# Side-chain replacements in an antibody against a DUF6894 protein

The starting design was an antibody Fv modelled against a DUF6894 family protein from Bradyrhizobium, possibly just one domain of it.

Target sequence: MEHAARLGILELMPKYFFHVHSAKPSHDEVGEDLPDDETAWRAATRLVGEVMRDINGKFRPGQDWSLEVTNEARKPIYFITIGSRKLA

Starting design: VH: EVQLVESGGGLVQPKGSLKLSCAASGFIIGRYYMNWVRQAPGKGLEWVARISTDLSLGATYYADSVKDRFTISRDDSQSMLYLQMNNLKTEDTAMYYCVRLSRLFAGGQFYRYFAYWGQGTLVTVSA VL: DIQMTQSTSSLSASLGDRVTISCRASQDISGRVNWYQQKPDGTVKVLIYYADNLQSGVPSRFSGSGSGTDYSLTISNLEQEDIATYFCQQTKERPPTFGGGTKLEIK

Here is the predicted structure of the unmutated complex.
């Protein structure tokens, strides 16, 4: 794994994409430059926290969603699924 | 509340150097893309530099006009953003803003925009 | 790089007017345009993100529209506090680039 700060464009770092799947799917066209798949996993878990904060109850119990991470070849490498239910 | 406070501006001669600082509070600085944006007198806004998150190993990006002369850096423990400016030119005269790129999830998608701006610090490069 | 053009650098209007500020991109930016307000004291805040989404806390008299290469910011019922310079900014690709700004003045 290469840990180097670089001046200019980061063309050597792989790009990862973070897609949200819900009733209305969202496709990430911007992506993030991250050094490897393990770091992309950590970024995914951080992003799930941000999504949960921003949802702030707008997804109701029973409305499942997931976060999908794809690499530069657009190949899925991780999924995080969030489910919820109202019980009483 | 998010706050950004720039300092270190001043008068400097061409080919001189200056280091700008931005004190960040109310958030973890390494979790966001941090930027410098400048505005020359009577002109519009120009993006200057960006440092990525801790997960991106603090990778840096520069506008062509400042590449190889300016260095953006960050001290996560002190919550500080810096801009080291070397070999300054008169066209570098500007108000320099510290700016946080924010990411919002809404309506099923992500939005990225410059949500938080400091008050600016003035750099004047004059012979 | 994507060039952002605000062809009107200065605009005068009366209180209560509807004002439209235009911005054109050198290529399709698919709605990835943000609008910022710079007050006379130099403070800057975001008004509209991604063409037509109103930032929290911004008065509803501000709205954004457009598609492709052509975008606009509209201020209905102009108020004294709206005296400012307005910038569009594309976020479609790096580097982020801004329009030259439109300074809004009261007649």
């Amino acid at each position: 794994m290469e840990h180097a700060a670089r001046l200019g464009i980061l063309e050597l770092m792989p790009k990862y994409f973070f897609h949200v799947h819900s009733a209305k799917p969202s496709h990430d066209e911007v992506g993030e430059d991250l050094p490897d798949d393990e770091t992309a996993w950590r970024a995914a878990t951080r992003l799930v926290g941000e999504v949960m904060r921003d949802i702030n109850g707008k997804f109701r119990p029973g409305q499942d969603w997931s976060l999908e991470v794809t690499n530069e070849a657009r190949k899925p490498i991780y999924f995080i699924t969030i489910g919820s239910r109202k019980l009483a | 509340e998010v706050q950004l406070v720039e300092s270190g501006g001043g008068l400097v001669q061409p080919k001189g150097s200056l280091k700008l600082s931005c004190a960040a509070s109310g958030f973890i600085i390494g979790r966001y893309y941090m930027n410098w944006v400048r505005q020359a007198p009577g002109k519009g806004l120009e993006w200057v530099a960006r440092i990525s998150t801790d997960l991106s190993l603090g990778a840096t990006y520069y506008a062509d006009s400042v590449k190889d002369r300016f260095t953006i850096s960050r001290d996560d423990s002190q919550s500080m953003l810096y801009l080291q400016m070397n070999n300054l030119k008169t066209e570098d005269t500007a108000m320099y803003y510290c700016v946080r790129l924010s990411r919002l999830f809404a309506g099923g998608q992500f939005y990225r925009y410059f949500a938080y701006w400091g008050q600016g610090t003035l750099v004047t490069v004059s012979a | 790089d994507i060039q952002m053009t605000q062809s009107t650098s200065s605009l005068s209007a009366s209180l209560g007017d509807r004002v439209t500020i235009s911005c054109r991109a050198s290529q399709d930016i698919s709605g990835r345009v943000n609008w910022y307000q710079q007050k006379p004291d130099g403070t800057v805040k975001v008004l509209i993100y991604y063409a037509d989404n109103l930032q929290s806390g911004v008065p509803s008299r501000f709205s954004g529209s457009g598609s492709g290469t052509d975008y606009s910011l509209t201020i209905s019922n102009l108020e004294q506090e709206d005296i400012a310079t307005y910038f569009c900014q594309q976020t479609k690709e790096r580097p982020p680039t801004f329009g030259g700004g439109t300074k809004l003045e009261i007649k």

All structures and binding outcomes here were predicted by computation, and none was measured. Residues are numbered sequentially along each chain.

The heavy chain made most of the contacts. In CDR-H2, D54 formed a salt bridge with target R46, L55 lay against helical target residues T39, R42, A43 and R46, and S56 hydrogen-bonded to the backbone of target D33. In CDR-H3, R103 paired with target E32 and E50, while F105 and F110 covered a hydrophobic patch around target V20 and V51.

Each variant was compared with the best design up to that point, called the reference.

## 1. Heavy-chain L104R

Placed in the starting design, L104R seemed favorable to predicted binding. This CDR-H3 leucine had only grazed target D54. Arginine could complement that acid, but its one notable contact was a like-charge approach to target R53, so the contacts did not explain the gain. The variant became the reference.

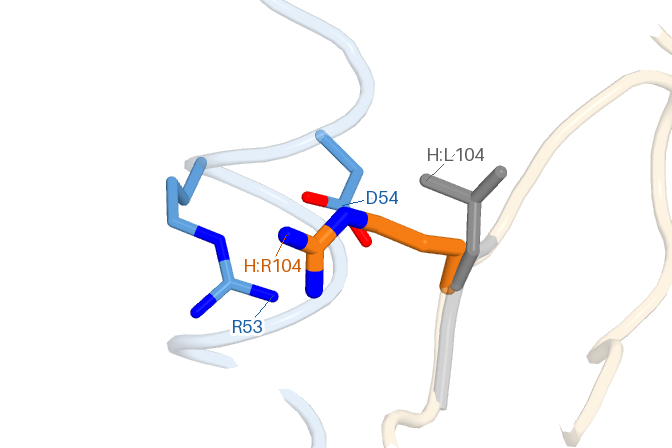
Heavy-chain L104R beside target R53 and D54, with the old side chain gray, the new one orange and target residues blue. Each close-up shows one of several predicted models, with close polar atoms joined by dashes; a bond that most other predictions lack is treated as absent in the text.

## 2. Heavy-chain R112S and light-chain R94H

Together, R112S and R94H were predicted to make the antibody bind worse. In the reference, heavy-chain R112 had brushed target V30 and E32, and light-chain R94 had brushed target D33. Neither replacement kept a steady contact, and heavy-chain Y61 and G108 lost contacts too. Removing positive charge beside an acidic loop may have been the cost.

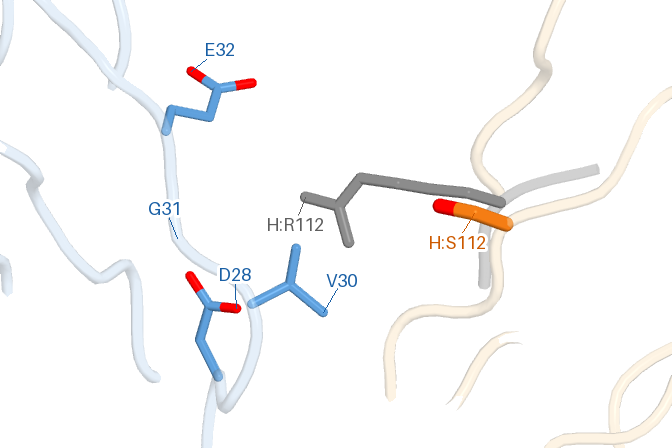
Heavy-chain R112S with target D28, V30, G31 and E32.

## 3. Heavy-chain Q109N

Predicted binding after Q109N remained comparable. Both amides made only glancing contact with target S26, so shortening this CDR-H3 side chain apparently gave up little. The reference kept glutamine.

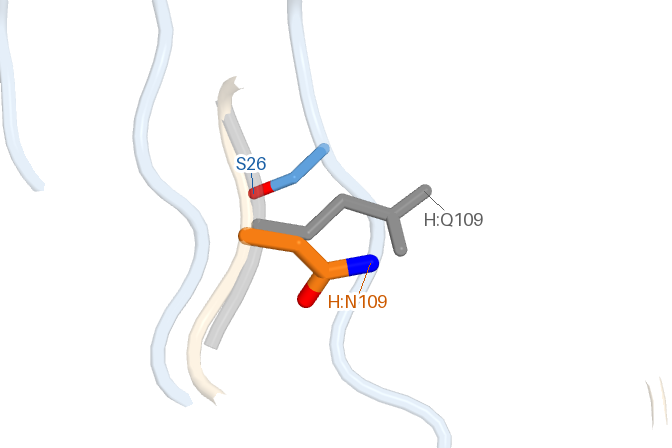
Heavy-chain Q109N near target S26.

## 4. Heavy-chain L55N and R103Y

I would call L55N with R103Y a heavy loser for predicted binding. The variant could not be placed reliably on the target. The pair removed both the leucine lying against the helix and the arginine bridging target E32 and E50, and either loss could have been responsible.

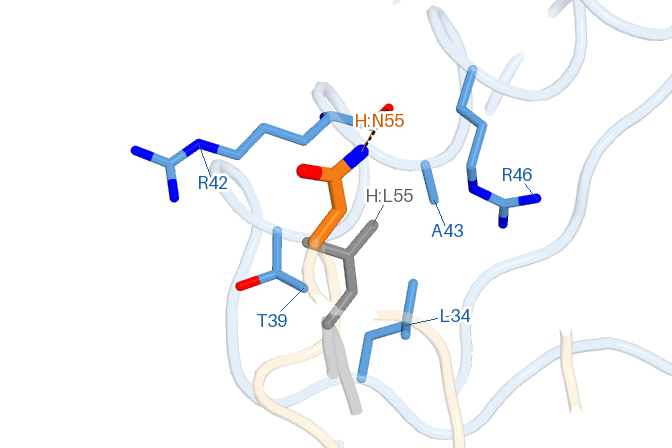
Heavy-chain L55N with target L34, T39, R42, A43 and R46.

## 5. Heavy-chain S56R and Q109I

S56R with Q109I was flagged for a possible loss of predicted affinity. Arginine traded serine's backbone hydrogen bond for a salt bridge with the same target residue, D33, while isoleucine still only skimmed target S26. Heavy-chain Y61 lost its hydrogen bond to target D33 and its packing on target L10, so the new bridge may have come at the expense of existing contacts.

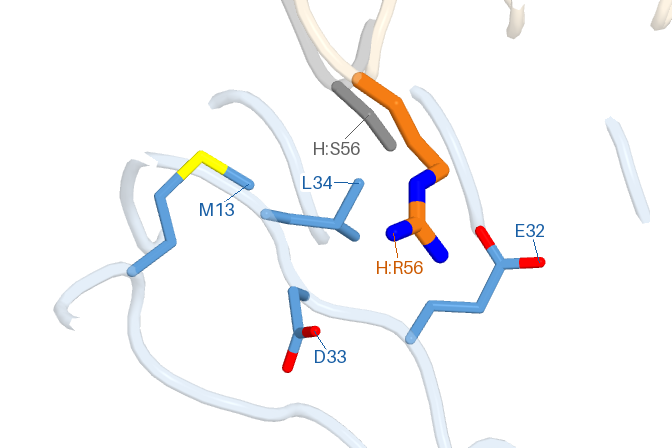
Heavy-chain S56R with target M13, E32, D33 and L34.

## 6. Heavy-chain R31K and S56D

In the reference, R31K with S56D appeared strongly unfavorable to predicted binding, and no dependable pose emerged. Lysine preserved the charge of R31, which had rested against target R46. Aspartate put an acid where serine had bonded to the target's acidic loop, making repulsion a plausible but unisolated cause.

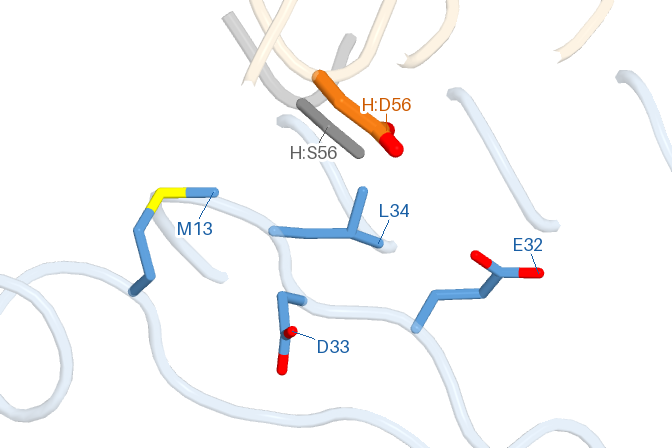
Heavy-chain S56D with target M13, E32, D33 and L34.

## 7. Heavy-chain D54H and L57V

With D54H and L57V, the antibody was expected to bind far worse, and its placement became uncertain. Histidine removed the negative charge paired with target R46, while valine shortened the side chain that had rested on target P35. This variant could not separate the two effects.

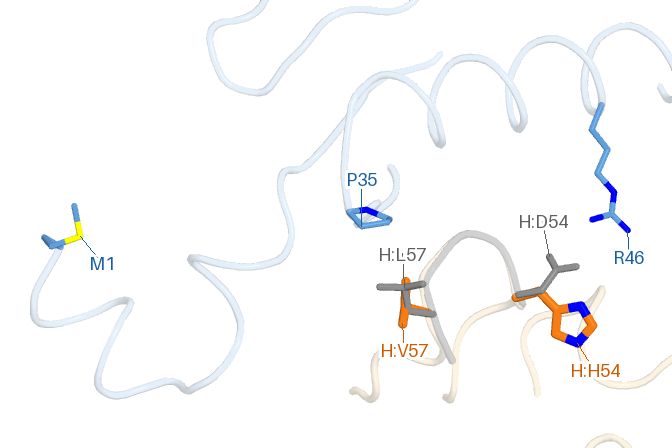
Heavy-chain L57V and D54H with target M1, P35 and R46.

## 8. Heavy-chain D54S

Predicted binding after D54S alone deteriorated sharply, again without a reliable pose. Serine is polar, but it is short and neutral and cannot form a salt bridge with target R46. That charge pair therefore looked like an anchor, and its loss might also have sufficed to explain the previous result.

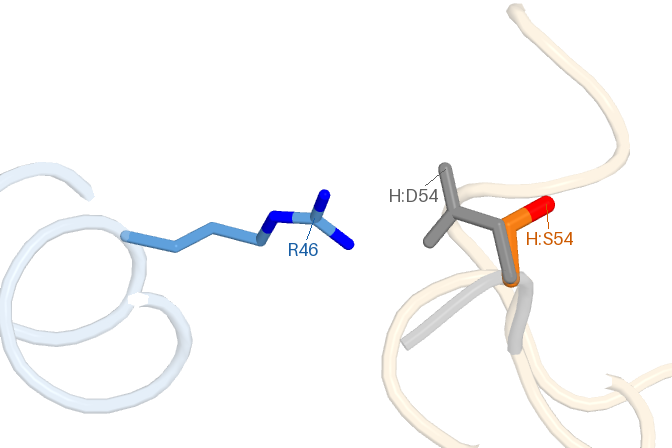
Heavy-chain D54S near target R46, with the variant laid onto the earlier design's pose.

## 9. Heavy-chain Y33H and light-chain R32H

I would call Y33H with R32H a winner for predicted binding. In CDR-H1, histidine hydrogen-bonded to target E32, which tyrosine had only grazed in the reference. In CDR-L1, histidine lightly touched target E29, whereas arginine had made no steady contact. Light-chain K92 also settled against target E29. A closer fit to the acidic loop may explain the gain, though neither replacement was tested alone. Both were carried forward.

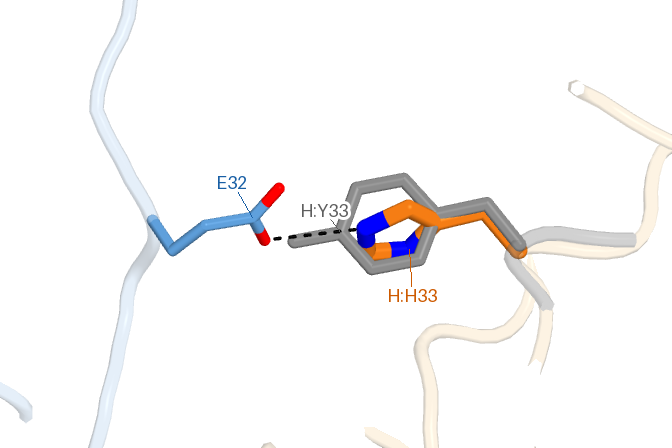
Heavy-chain Y33H beside target E32.

## 10. Heavy-chain R31E and G108L

R31E with G108L drew a flag for a possible drop in predicted affinity. Glutamate still lay against target R46 and removed a like-charge pairing, but formed no salt bridge. Leucine lost glycine's backbone hydrogen bond to target S26 and only brushed the nearby residues. The pose shifted, and despite new contacts elsewhere, heavy-chain F105 lost its backbone bond to target D54. The added bulk may have displaced CDR-H3.

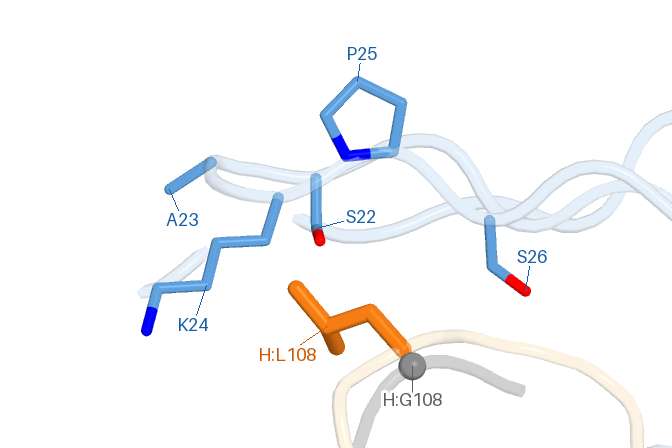
Heavy-chain G108L with target S22, A23, K24, P25 and S26.

## 11. Heavy-chain L55P and F105Q

L55P with F105Q seemed highly unfavorable to predicted binding and left no trustworthy pose. Proline constrains the backbone and could have distorted CDR-H2 where leucine had met the helix. Glutamine put a polar group where phenylalanine had covered target V20, V51 and I55. Either change could have undermined the interface.

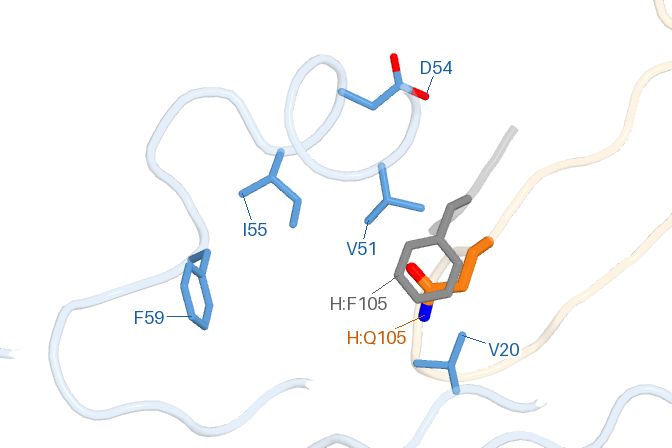
Heavy-chain F105Q with target V20, V51, D54, I55 and F59.

## 12. Heavy-chain D54E and Q109N

With D54E and Q109N, the antibody was predicted to bind about as before. Glutamate kept the salt bridge with target R46. Asparagine hydrogen-bonded to the backbone of target H27, which glutamine had merely brushed, but this brought no evident net benefit. Neither replacement was kept.

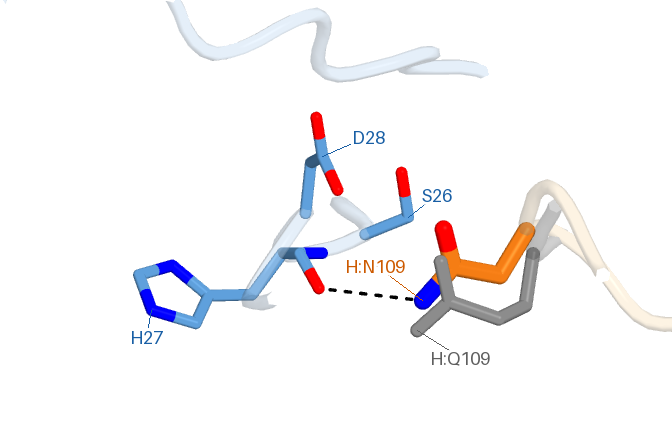
Heavy-chain Q109N with target S26, H27 and D28.

## 13. Heavy-chain D54E

Computed binding after D54E alone also remained comparable. The bridge to target R46 persisted, and heavy-chain L57 picked up packing on target I9. Set beside the serine and histidine variants, this suggested that negative charge mattered more here than exact length. The reference kept aspartate.

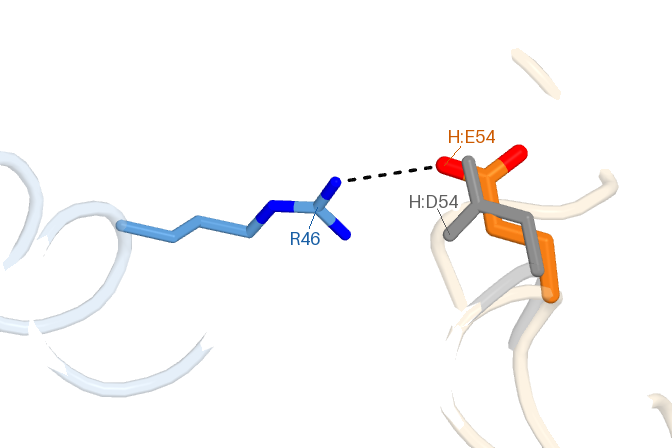
Heavy-chain D54E beside target R46.

## 14. Heavy-chain S56E and R103Y

I would rate S56E with R103Y a clear loser, by a wide margin, for predicted binding. Glutamate gave up serine's backbone hydrogen bond, lay against target L34 and came close to the like charge of target E32. Tyrosine hydrogen-bonded to target E32 but replaced neither of arginine's salt bridges. The pose moved, and heavy-chain L57, Y61 and F105 lost contacts that gains elsewhere did not offset. Both replacements plausibly worsened the charge match.

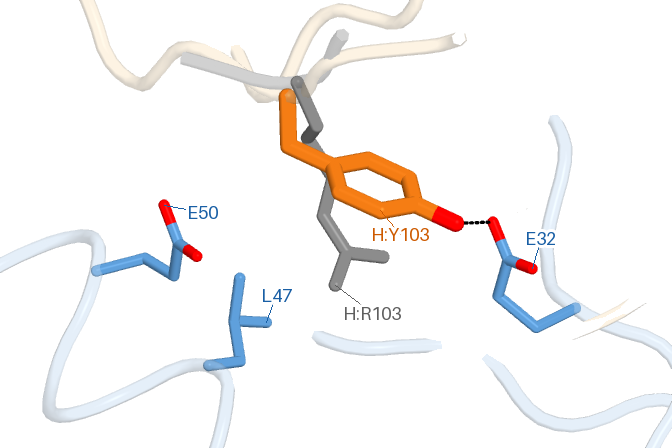
Heavy-chain R103Y with target E32, L47 and E50.

## 15. Heavy-chain R103N and F110Q

R103N with F110Q was flagged as a possible loss in predicted affinity. Asparagine lost the bridges to target E32 and E50 and scarcely reached target L47. Glutamine left phenylalanine's site on target V20, L47 and V51, instead touching target F18 and making a backbone bond to target S26. The pose shifted, and heavy-chain F105 lost its contact with target I55. Neutral amides apparently could not supply both the charge and the hydrophobic cover removed.

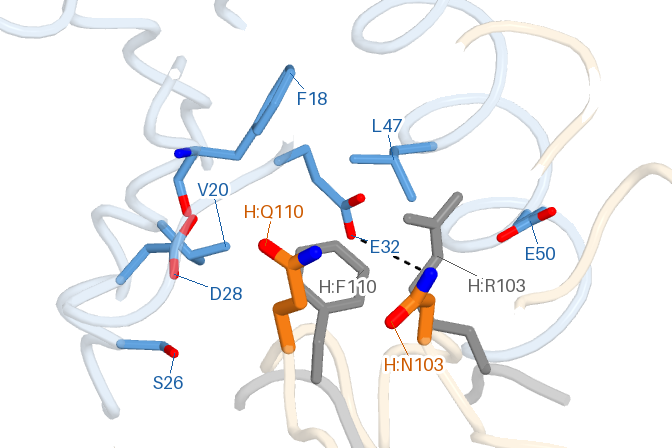
Heavy-chain F110Q and R103N with target F18, V20, S26, D28, E32, L47 and E50.

## 16. Heavy-chain F105S and R112A

F105S with R112A looked very unfavorable to predicted binding. Serine barely reached the patch that phenylalanine had covered. Alanine lost arginine's packing on target V30 and its salt bridge with target E32. In the shifted pose, heavy-chain R103 left target L47 and E50 and paired with target D28, suggesting that the damage spread beyond the replaced residues.

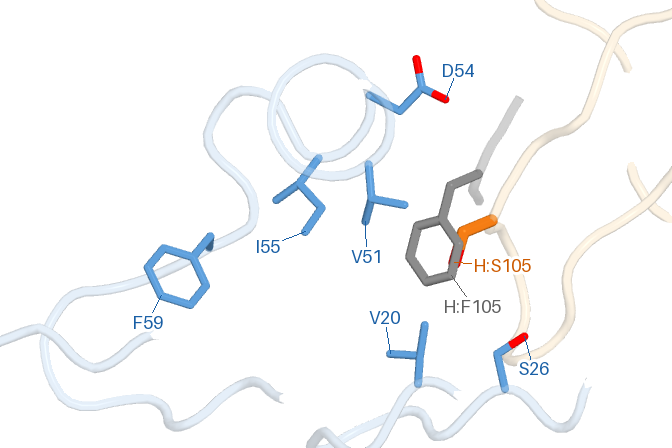
Heavy-chain F105S with target V20, S26, V51, D54, I55 and F59.

## 17. Light-chain S30K

S30K left the antibody expected to bind much as it had. Lysine lay against target E29, which serine had only brushed, and light-chain H32 gained a hydrogen bond to that glutamate. Lysine formed no salt bridge, however, and the extra contact may have been too peripheral to matter. Serine stayed.

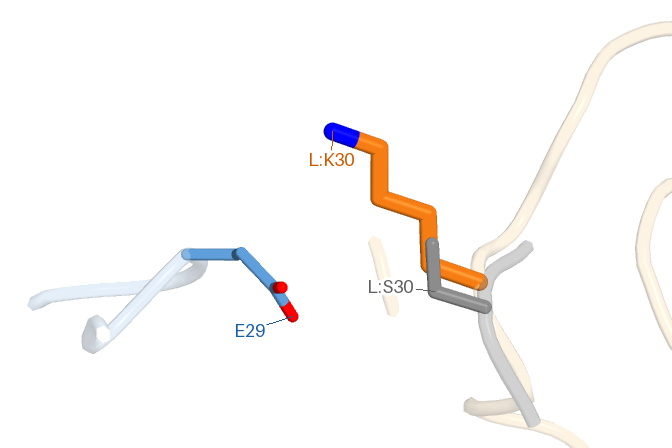
Light-chain S30K beside target E29.

## 18. Heavy-chain T53N and Y111T

Predicted binding after T53N with Y111T improved. Neither original residue had touched the target steadily. Asparagine now just reached target R46, and threonine still made no steady contact. Elsewhere, heavy-chain R104 gained packing on target D54, and heavy-chain F110 gained target F18 and L67. The benefit may have come indirectly from better seating of CDR-H3, and neither replacement could be credited alone. Both were kept.

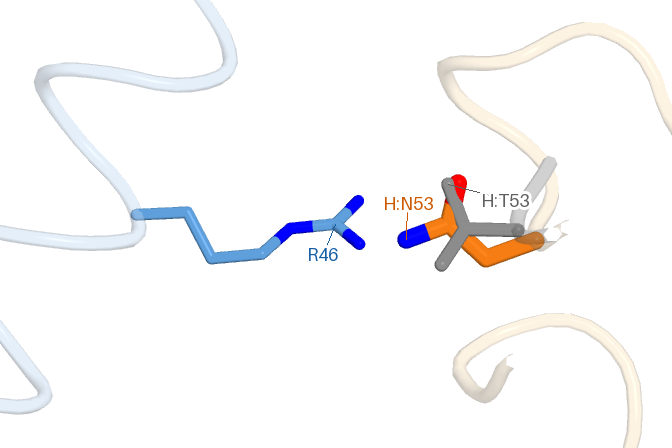
Heavy-chain T53N near target R46.

## The final design

The last variant was the best overall, with a confidently modelled interface and far better predicted binding than the start. It carried heavy-chain Y33H, T53N, L104R and Y111T, plus light-chain R32H. In this model, heavy-chain R104 formed a salt bridge with target D54.

Final design: VH: EVQLVESGGGLVQPKGSLKLSCAASGFIIGRYHMNWVRQAPGKGLEWVARISNDLSLGATYYADSVKDRFTISRDDSQSMLYLQMNNLKTEDTAMYYCVRLSRRFAGGQFTRYFAYWGQGTLVTVSA VL: DIQMTQSTSSLSASLGDRVTISCRASQDISGHVNWYQQKPDGTVKVLIYYADNLQSGVPSRFSGSGSGTDYSLTISNLEQEDIATYFCQQTKERPPTFGGGTKLEIK

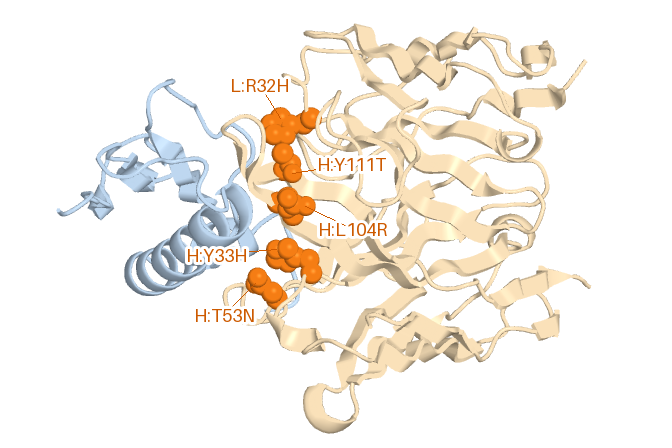
The whole final complex, with the target pale blue, the binder pale orange and side chains that differ from the start shown as orange spheres.

## What this target wants from a binder

At the target's helix, the predictions favored an acid at heavy-chain 54, either aspartate or glutamate, to pair with target R46. This was the most directly tested requirement. Leucine beside it at heavy-chain 55 supplied the packing.

At the hydrophobic patch formed by target F18, V20, L47, V51, I55 and L67, they favored large nonpolar side chains, here heavy-chain F105 and F110.

Around the target's acids, they favored well-placed positive charges and hydrogen-bond donors: heavy-chain R103 for target E32 and E50, heavy-chain R104 for target D54, and heavy-chain R112 and H33 for target E32. Small residues appeared to suit heavy-chain S56 and G108, which hydrogen-bonded to the target's loops.

The predictions argued against neutralizing heavy-chain 54, putting long or acidic side chains at heavy-chain 56, making the phenylalanines polar, or removing heavy-chain R103 or R112. Except at heavy-chain 54, these warnings came from paired replacements and were less certain. An added contact was not enough by itself, and the predicted gains came from changing residues that had made little contact while leaving the main contacts in place.